Design review of a minibinder against the molybdopterin converting factor small subunit

The target is the small subunit of molybdopterin converting factor from Bacillota: MQVEVRVYCGLESFIPGTKFGQAIPVEITENFTGRMLLEKLNIPEKMAFSFMVNGVHKGFDVVLADGDRVSIFPPVGGG

The starting design is a minibinder of 71 residues: GLSEAEVRRKLAMARDAVQDMRALMREGGRRHPVLVRRIRRAFIRELKKLFGGPPEIRDHPEYKSLLRQKQ

The predicted pose of the binder on its target:
Amino acid sequence: MQVEVRVYCGLESFIPGTKFGQAIPVEITENFTGRMLLEKLNIPEKMAFSFMVNGVHKGFDVVLADGDRVSIFPPVGGG
Amino acid sequence: GLSEAEVRRKLAMARDAVQDMRALMREGGRRHPVLVRRIRRAFIRELKKLFGGPPEIRDHPEYKSLLRQKQ
């Protein structure tokens, strides 16, 4: 099972080799949550201001499904 | 210049990225309008940096449409 993840606006720095908006295929297992995804990608939860699954905002306890499109935007202006 | 295939690939990447930004505006624009506006500004800046240099992209009707601001 696999999801596609896209990160934006500086979150690329947590994932070596990725570019702005590049689709990152991530292998997942049953009962795989958004929190587990952030851990796997080394993205701190405080840096995931927007966590969206298929265009809808979700909490980090959401269980991801095969083929989900995940997008993550950071808080801007943290200084 | 860029080949037709390279233009098509870059436009597809820009389109996918804008899809995610538009979803953010729809989902978070009412609750966090100032923060979402700041994110959008940073997003547009990065999109232009990565895709908007070559004239085959910069002047392309689809690219211009992707940059158009709508509320």
């Amino acid at each position: 099972m696999q999801v596609e993840v896209r990160v934006y606006c500086g979150l690329e720095s947590f994932i070596p080799g990725t570019k702005f908006g590049q689709a990152i295929p991530v292998e997942i297992t049953e009962n795989f949550t958004g929190r587990m995804l952030l851990e796997k990608l080394n993205i701190p939860e405080k840096m995931a201001f927007s966590f969206m699954v298929n265009g809808v905002h979700k909490g980090f306890d959401v269980v991801l499904a095969d083929g989900d499109r995940v997008s993550i935007f950071p808080p801007v202006g943290g200084g | 210049g860029l080949s037709e295939a390279e233009v098509r690939r870059k436009l597809a990447m820009a389109r996918d990225a804008v899809q995610d930004m538009r979803a953010l505006m729809r989902e978070g624009g009412r609750r966090h309008p100032v923060l979402v506006r700041r994110i959008r500004r940073a997003f547009i800046r990065e999109l232009k940096k990565l895709f908007g240099g070559p004239p085959e992209i910069r002047d392309h009707p689809e690219y211009k449409s992707l940059l158009r601001q709508k509320q």

The site spans the target's strands and adjoining loops. Target residues Y8, F20, F49, M52, F73, P75 and V76 offer a largely hydrophobic surface, while R6 and R69 supply positive charge. On the binder's first helix, D16 and D20 pair with those arginines, M21 and L24 rest on target F73, and E27 hydrogen bonds to the backbone of target H57. The second helix places L35 and I39 against target F49, and F43, E46 and L50 against target F20. All structures and outcomes here are computed, and none has been confirmed by experiment.

Round 1 puts L24D and E46P on the binder: predicted binding is far down against the starting design, which remains the running best. The variant cannot be placed reliably on the target, so its contacts are unknown. Aspartate brings a charge to where leucine lay against target M52 and F73, and proline may distort the second helix. Either could account for the loss.

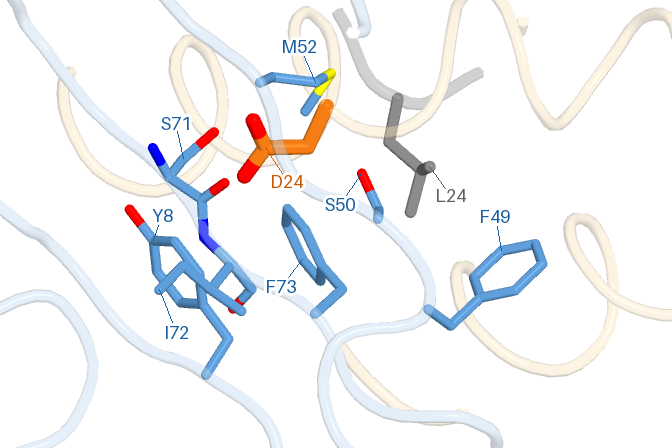
L24D overlaid on the earlier pose near target M52 and F73, with the old side chain gray, the new one orange and target residues blue. Here and below, any dashes link polar atoms that lie close in one sampled model; the text counts only contacts that most of the models share.

In round 2, the L35M variant far outperforms the running best in predicted binding and takes its place. Methionine keeps leucine's contacts with target F49 and P75 and also reaches V76. Its longer, more flexible side chain probably fits this hydrophobic patch more closely.

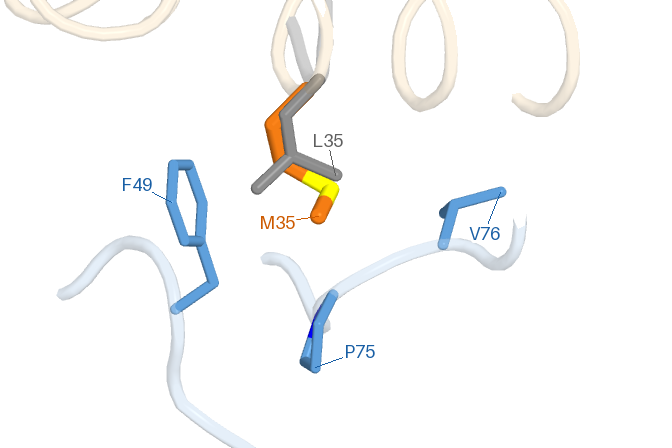
L35M beside target F49, P75 and V76.

Given R26L and E46D in round 3, predicted binding stays level, and neither is kept. Binder R26 only grazes target G55, and leucine there makes no lasting contact. Binder D46 still meets target F20, though it lies near the like charge of target E12. Little packing changes, which fits the outcome.

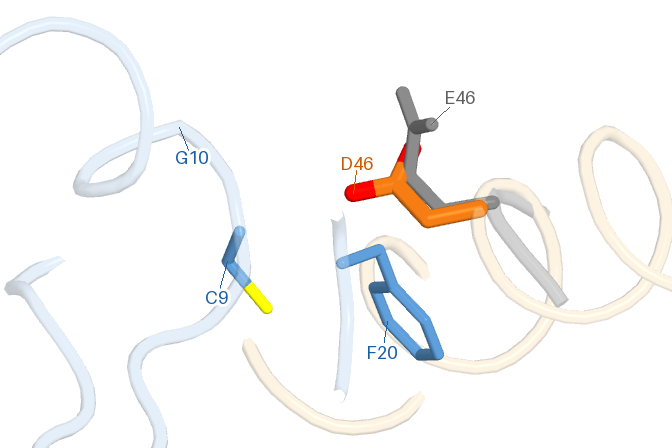
E46D beside target C9, G10 and F20.

Round 4 brings D20V and M21W: modelled binding is sharply down, and both are discarded. No dependable pose emerges. In the running best, binder D20 hydrogen bonds to target Y8 and forms a salt bridge with R69, and a valine side chain can do neither. Tryptophan may also be too bulky for methionine's place on target F73, but the two effects cannot be separated.

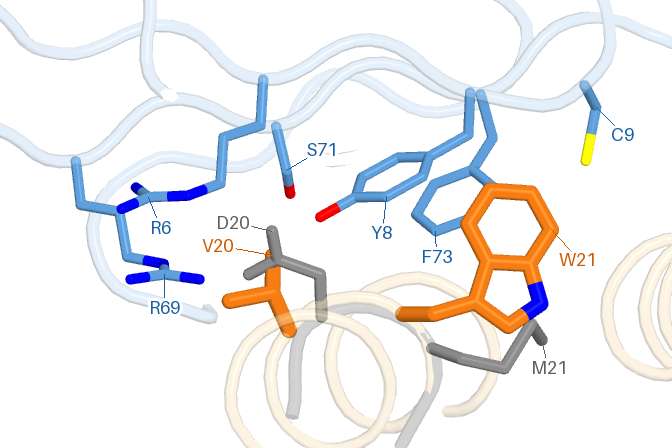
D20V and M21W overlaid on the earlier pose near target Y8, R69, S71 and F73.

In round 5, the variant with E46D alone parallels the running best in predicted binding and is set aside. The shorter acid keeps its contact with target F20 and sits near E12, while binder A42 picks up target C9. Glutamate's extra length appears to matter little.

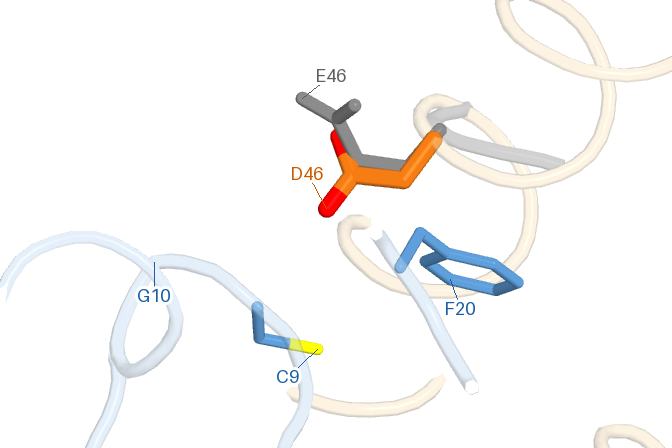
E46D with target C9, G10 and F20.

With G28Q and L50V in round 6, predicted binding rises, and both join M35 in the running best. Where glycine had no steady contact, glutamine lies against target F49 and H57 and hydrogen bonds to the latter. Binder E27 also gains packing against that histidine, and valine keeps leucine's contact with target F20. The glutamine contacts are a tempting explanation, but the gain belongs to the pair.

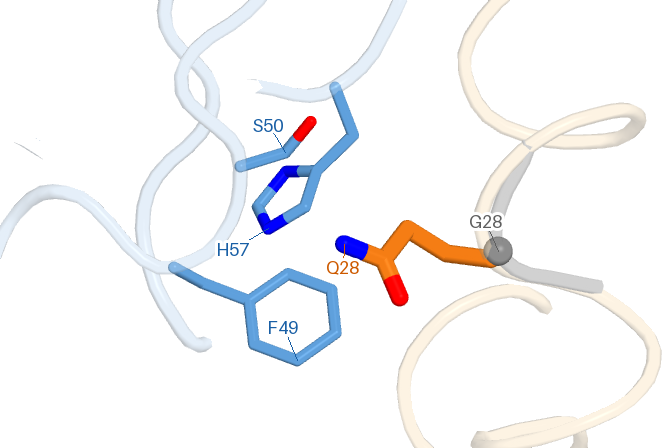
G28Q beside target F49, S50 and H57.

Round 7 places A23D on the binder: computed binding is flat, and alanine stays. Both side chains touch target M52 and G55, so the position seems to accept a small charged group without profiting from it.

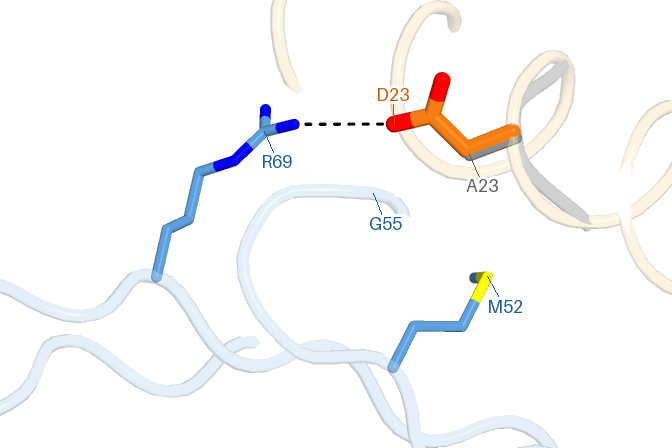
A23D beside target M52, G55 and R69.

In round 8, the variant carrying D16R and F51K underperforms the running best in predicted binding and is dropped. Binder D16 forms a salt bridge with target R6. Arginine pairs with target E4 instead, but brings positive charge close to R6 and R69, and binder D20 loses its own bridge to R69. Lysine gives up phenylalanine's contact with target F20, as does binder V50. Repulsion and lost packing plausibly outweigh the new contacts, which include binder M13 with target G21 and binder A42 with target V76.

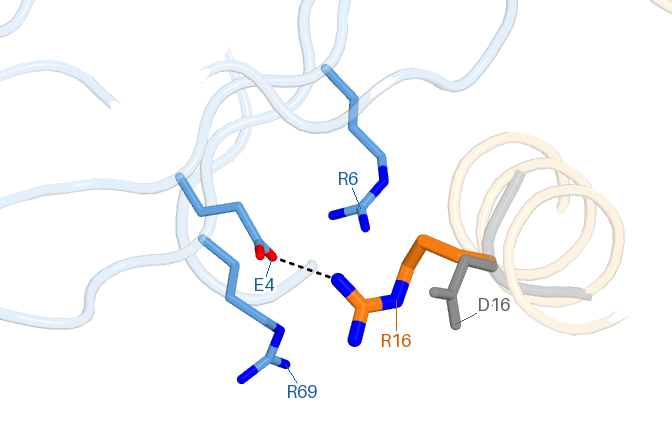
D16R beside target E4, R6 and R69.

Given E46D on the current running best in round 9, expected binding stays level, and glutamate is retained. Here both acids touch target F20 and lie near E12, so shortening the side chain leaves the like charges as neighbors.

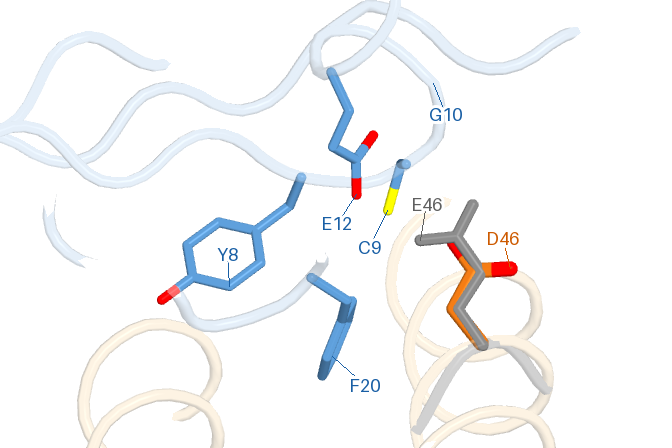
E46D among target Y8, C9, E12 and F20.

Round 10 makes the substitution R38K: predicted binding is flat against the running best, which keeps arginine. Either residue lies along target V76 and G78, suggesting that the two long, basic side chains serve about equally well.

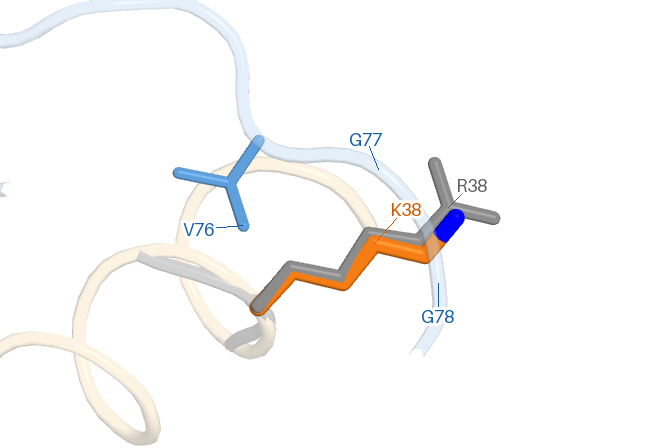
R38K beside target V76, G77 and G78.

In round 11, the V50K variant's modelled binding matches the running best, and valine stays. Lysine still contacts target F20, probably through the hydrocarbon part of its side chain, which can stand in for a small hydrophobic residue.

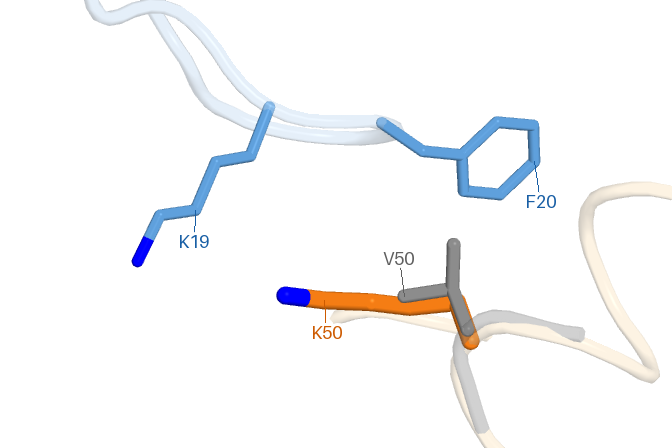
V50K beside target K19 and F20.

With R38I and I39Y in round 12, predicted binding drops steeply, and neither is carried forward. Isoleucine at binder position 38 loses target G78 and only brushes V76. Tyrosine at 39 keeps target F73 and V76 and adds a hydrogen bond to the backbone of P74, but leaves F49. On the first helix, binder D20 and M21 come off target F73, and binder A23 comes off target M52.

There are gains too: binder D20 and Q28 hydrogen bond to target S71 and S50 respectively, and binder F43 reaches target F73. The larger ring may displace the surrounding packing at a cost these bonds cannot repay, although R38I could share the responsibility.

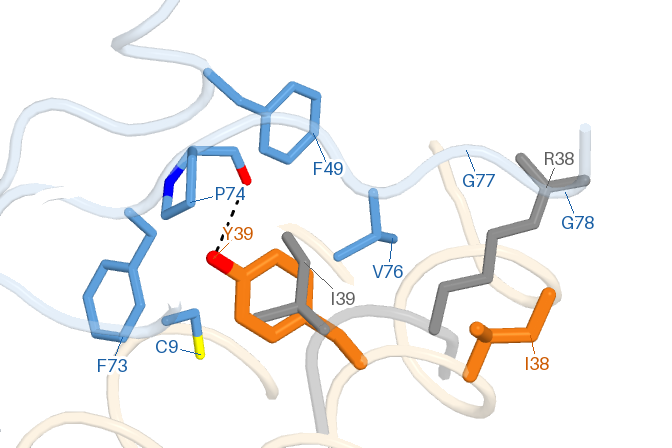
R38I and I39Y among target F49, F73, P74, V76 and G78.

In round 13, the K70I variant outperforms the running best in predicted binding and replaces it. The position is on the binder's fourth helix, where neither residue holds a contact with the target. Binder F43 gains a contact with target F73, so the effect may be indirect, but the contacts do not explain how it arises.

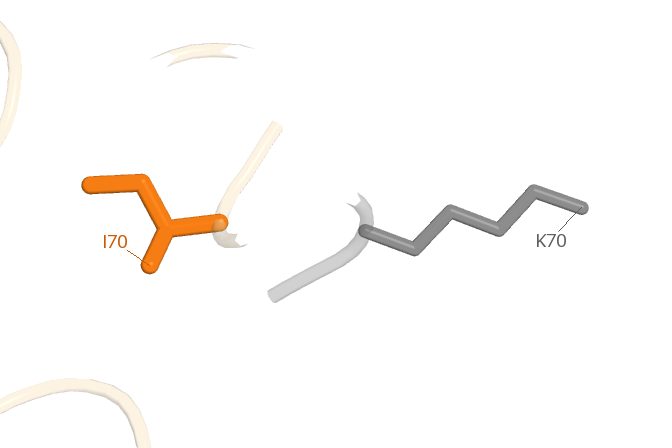
K70I with the earlier binder overlaid on the new pose and no target residue near enough to draw.

Given Q28S in round 14, computed binding holds level, and glutamine remains. Serine loses the packing against target F49 and H57 along with the hydrogen bond to H57. Those contacts appear dispensable in this design, which cautions against crediting them with the gain in round 6.

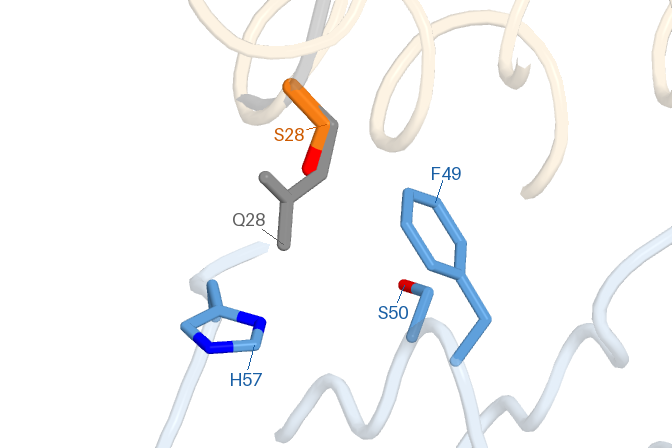
Q28S beside target F49, S50 and H57.

Round 15 puts M13E and L24F on the binder: predicted binding is flat, and neither is adopted. Methionine only skims target F20, G21 and Q22, and glutamate finds no steady partner. Phenylalanine keeps leucine's contact with target F73 and extends to F49 and S50, while binder Q28 gains a hydrogen bond to that serine. However, binder D16, D20 and A23 lose packing against target R6, F73 and M52 respectively, so gains and losses may cancel.

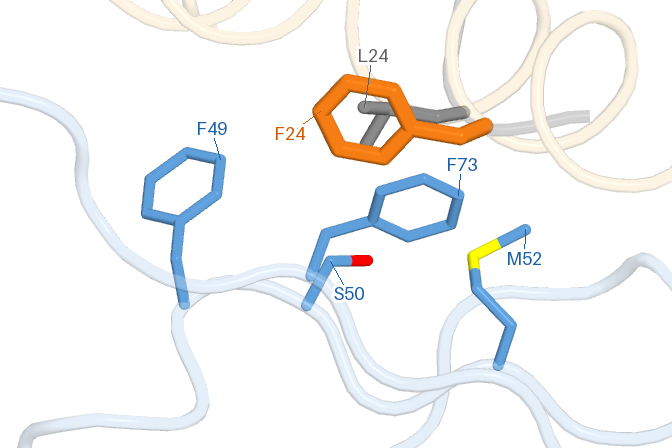
L24F among target F49, S50, M52 and F73.

In round 16, the variant with E27D and F43V falls short of the running best in predicted binding and is not kept. Aspartate preserves the hydrogen bond to the backbone of target H57 and rests against that residue, but no longer reaches M52 or V56. Where phenylalanine sat against target Y8, F20 and F73, valine makes only glancing contact with C9, F20 and F73. Binder L24 regains target M52, but binder M21, R26 and Q28 lose contacts with target F73, G55 and F49 respectively. Both substitutions shorten a side chain, and either may loosen the fit.

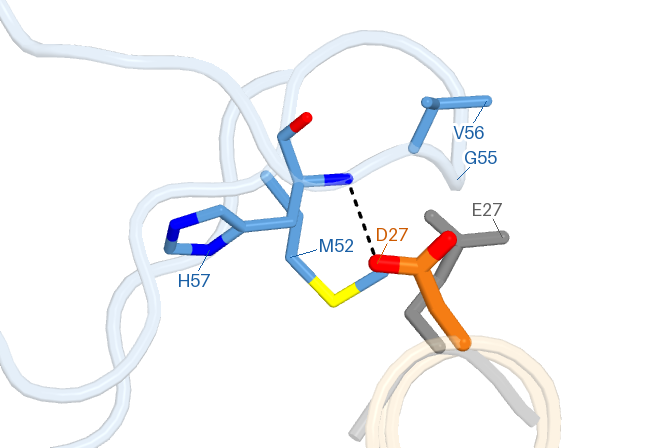
E27D beside target M52, G55, V56 and H57.

The best design overall carries G28Q, L35M, L50V and K70I, has a confidently modelled interface, and is predicted to bind far better than the start: GLSEAEVRRKLAMARDAVQDMRALMREQGRRHPVMVRRIRRAFIRELKKVFGGPPEIRDHPEYKSLLRQIQ

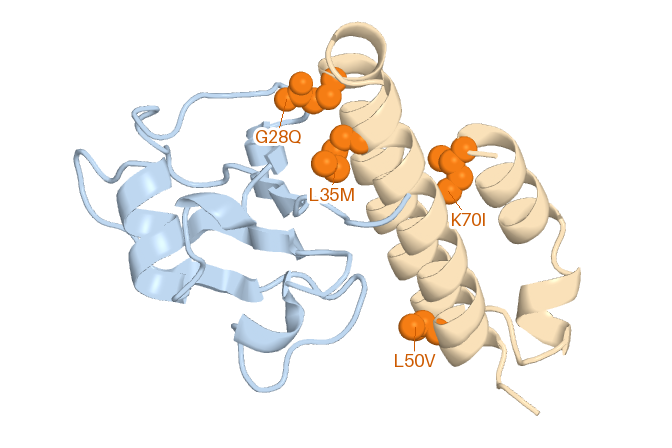
The whole final complex, with the target pale blue, the binder pale orange and the side chains of G28Q, L35M, L50V and K70I as orange spheres.

The predictions favor a binder whose first helix presents acids at positions 16 and 20 to target R6, R69 and Y8, hydrophobic residues at 21 and 24 to target F73, and a glutamate at 27 that spans target M52, V56 and H57. On the second helix, the clearest preference is methionine over leucine at 35, against target F49, P75 and V76. The favored design also keeps isoleucine at 39, a long basic residue at 38, and phenylalanines at 43 and 51 against target F20. Away from the interface, isoleucine is favored over lysine at 70. Binder positions 23, 28, 46 and 50 tolerate aspartate, serine, aspartate and lysine respectively.

The predictions disfavor variants that put charge into the hydrophobic center or proline into the second helix, remove or reverse the acids facing the target's arginines, crowd binder positions 21 or 39 with large rings, or shorten 27 and 43. Each of these warnings comes from paired substitutions, so the cost of any one change remains an inference.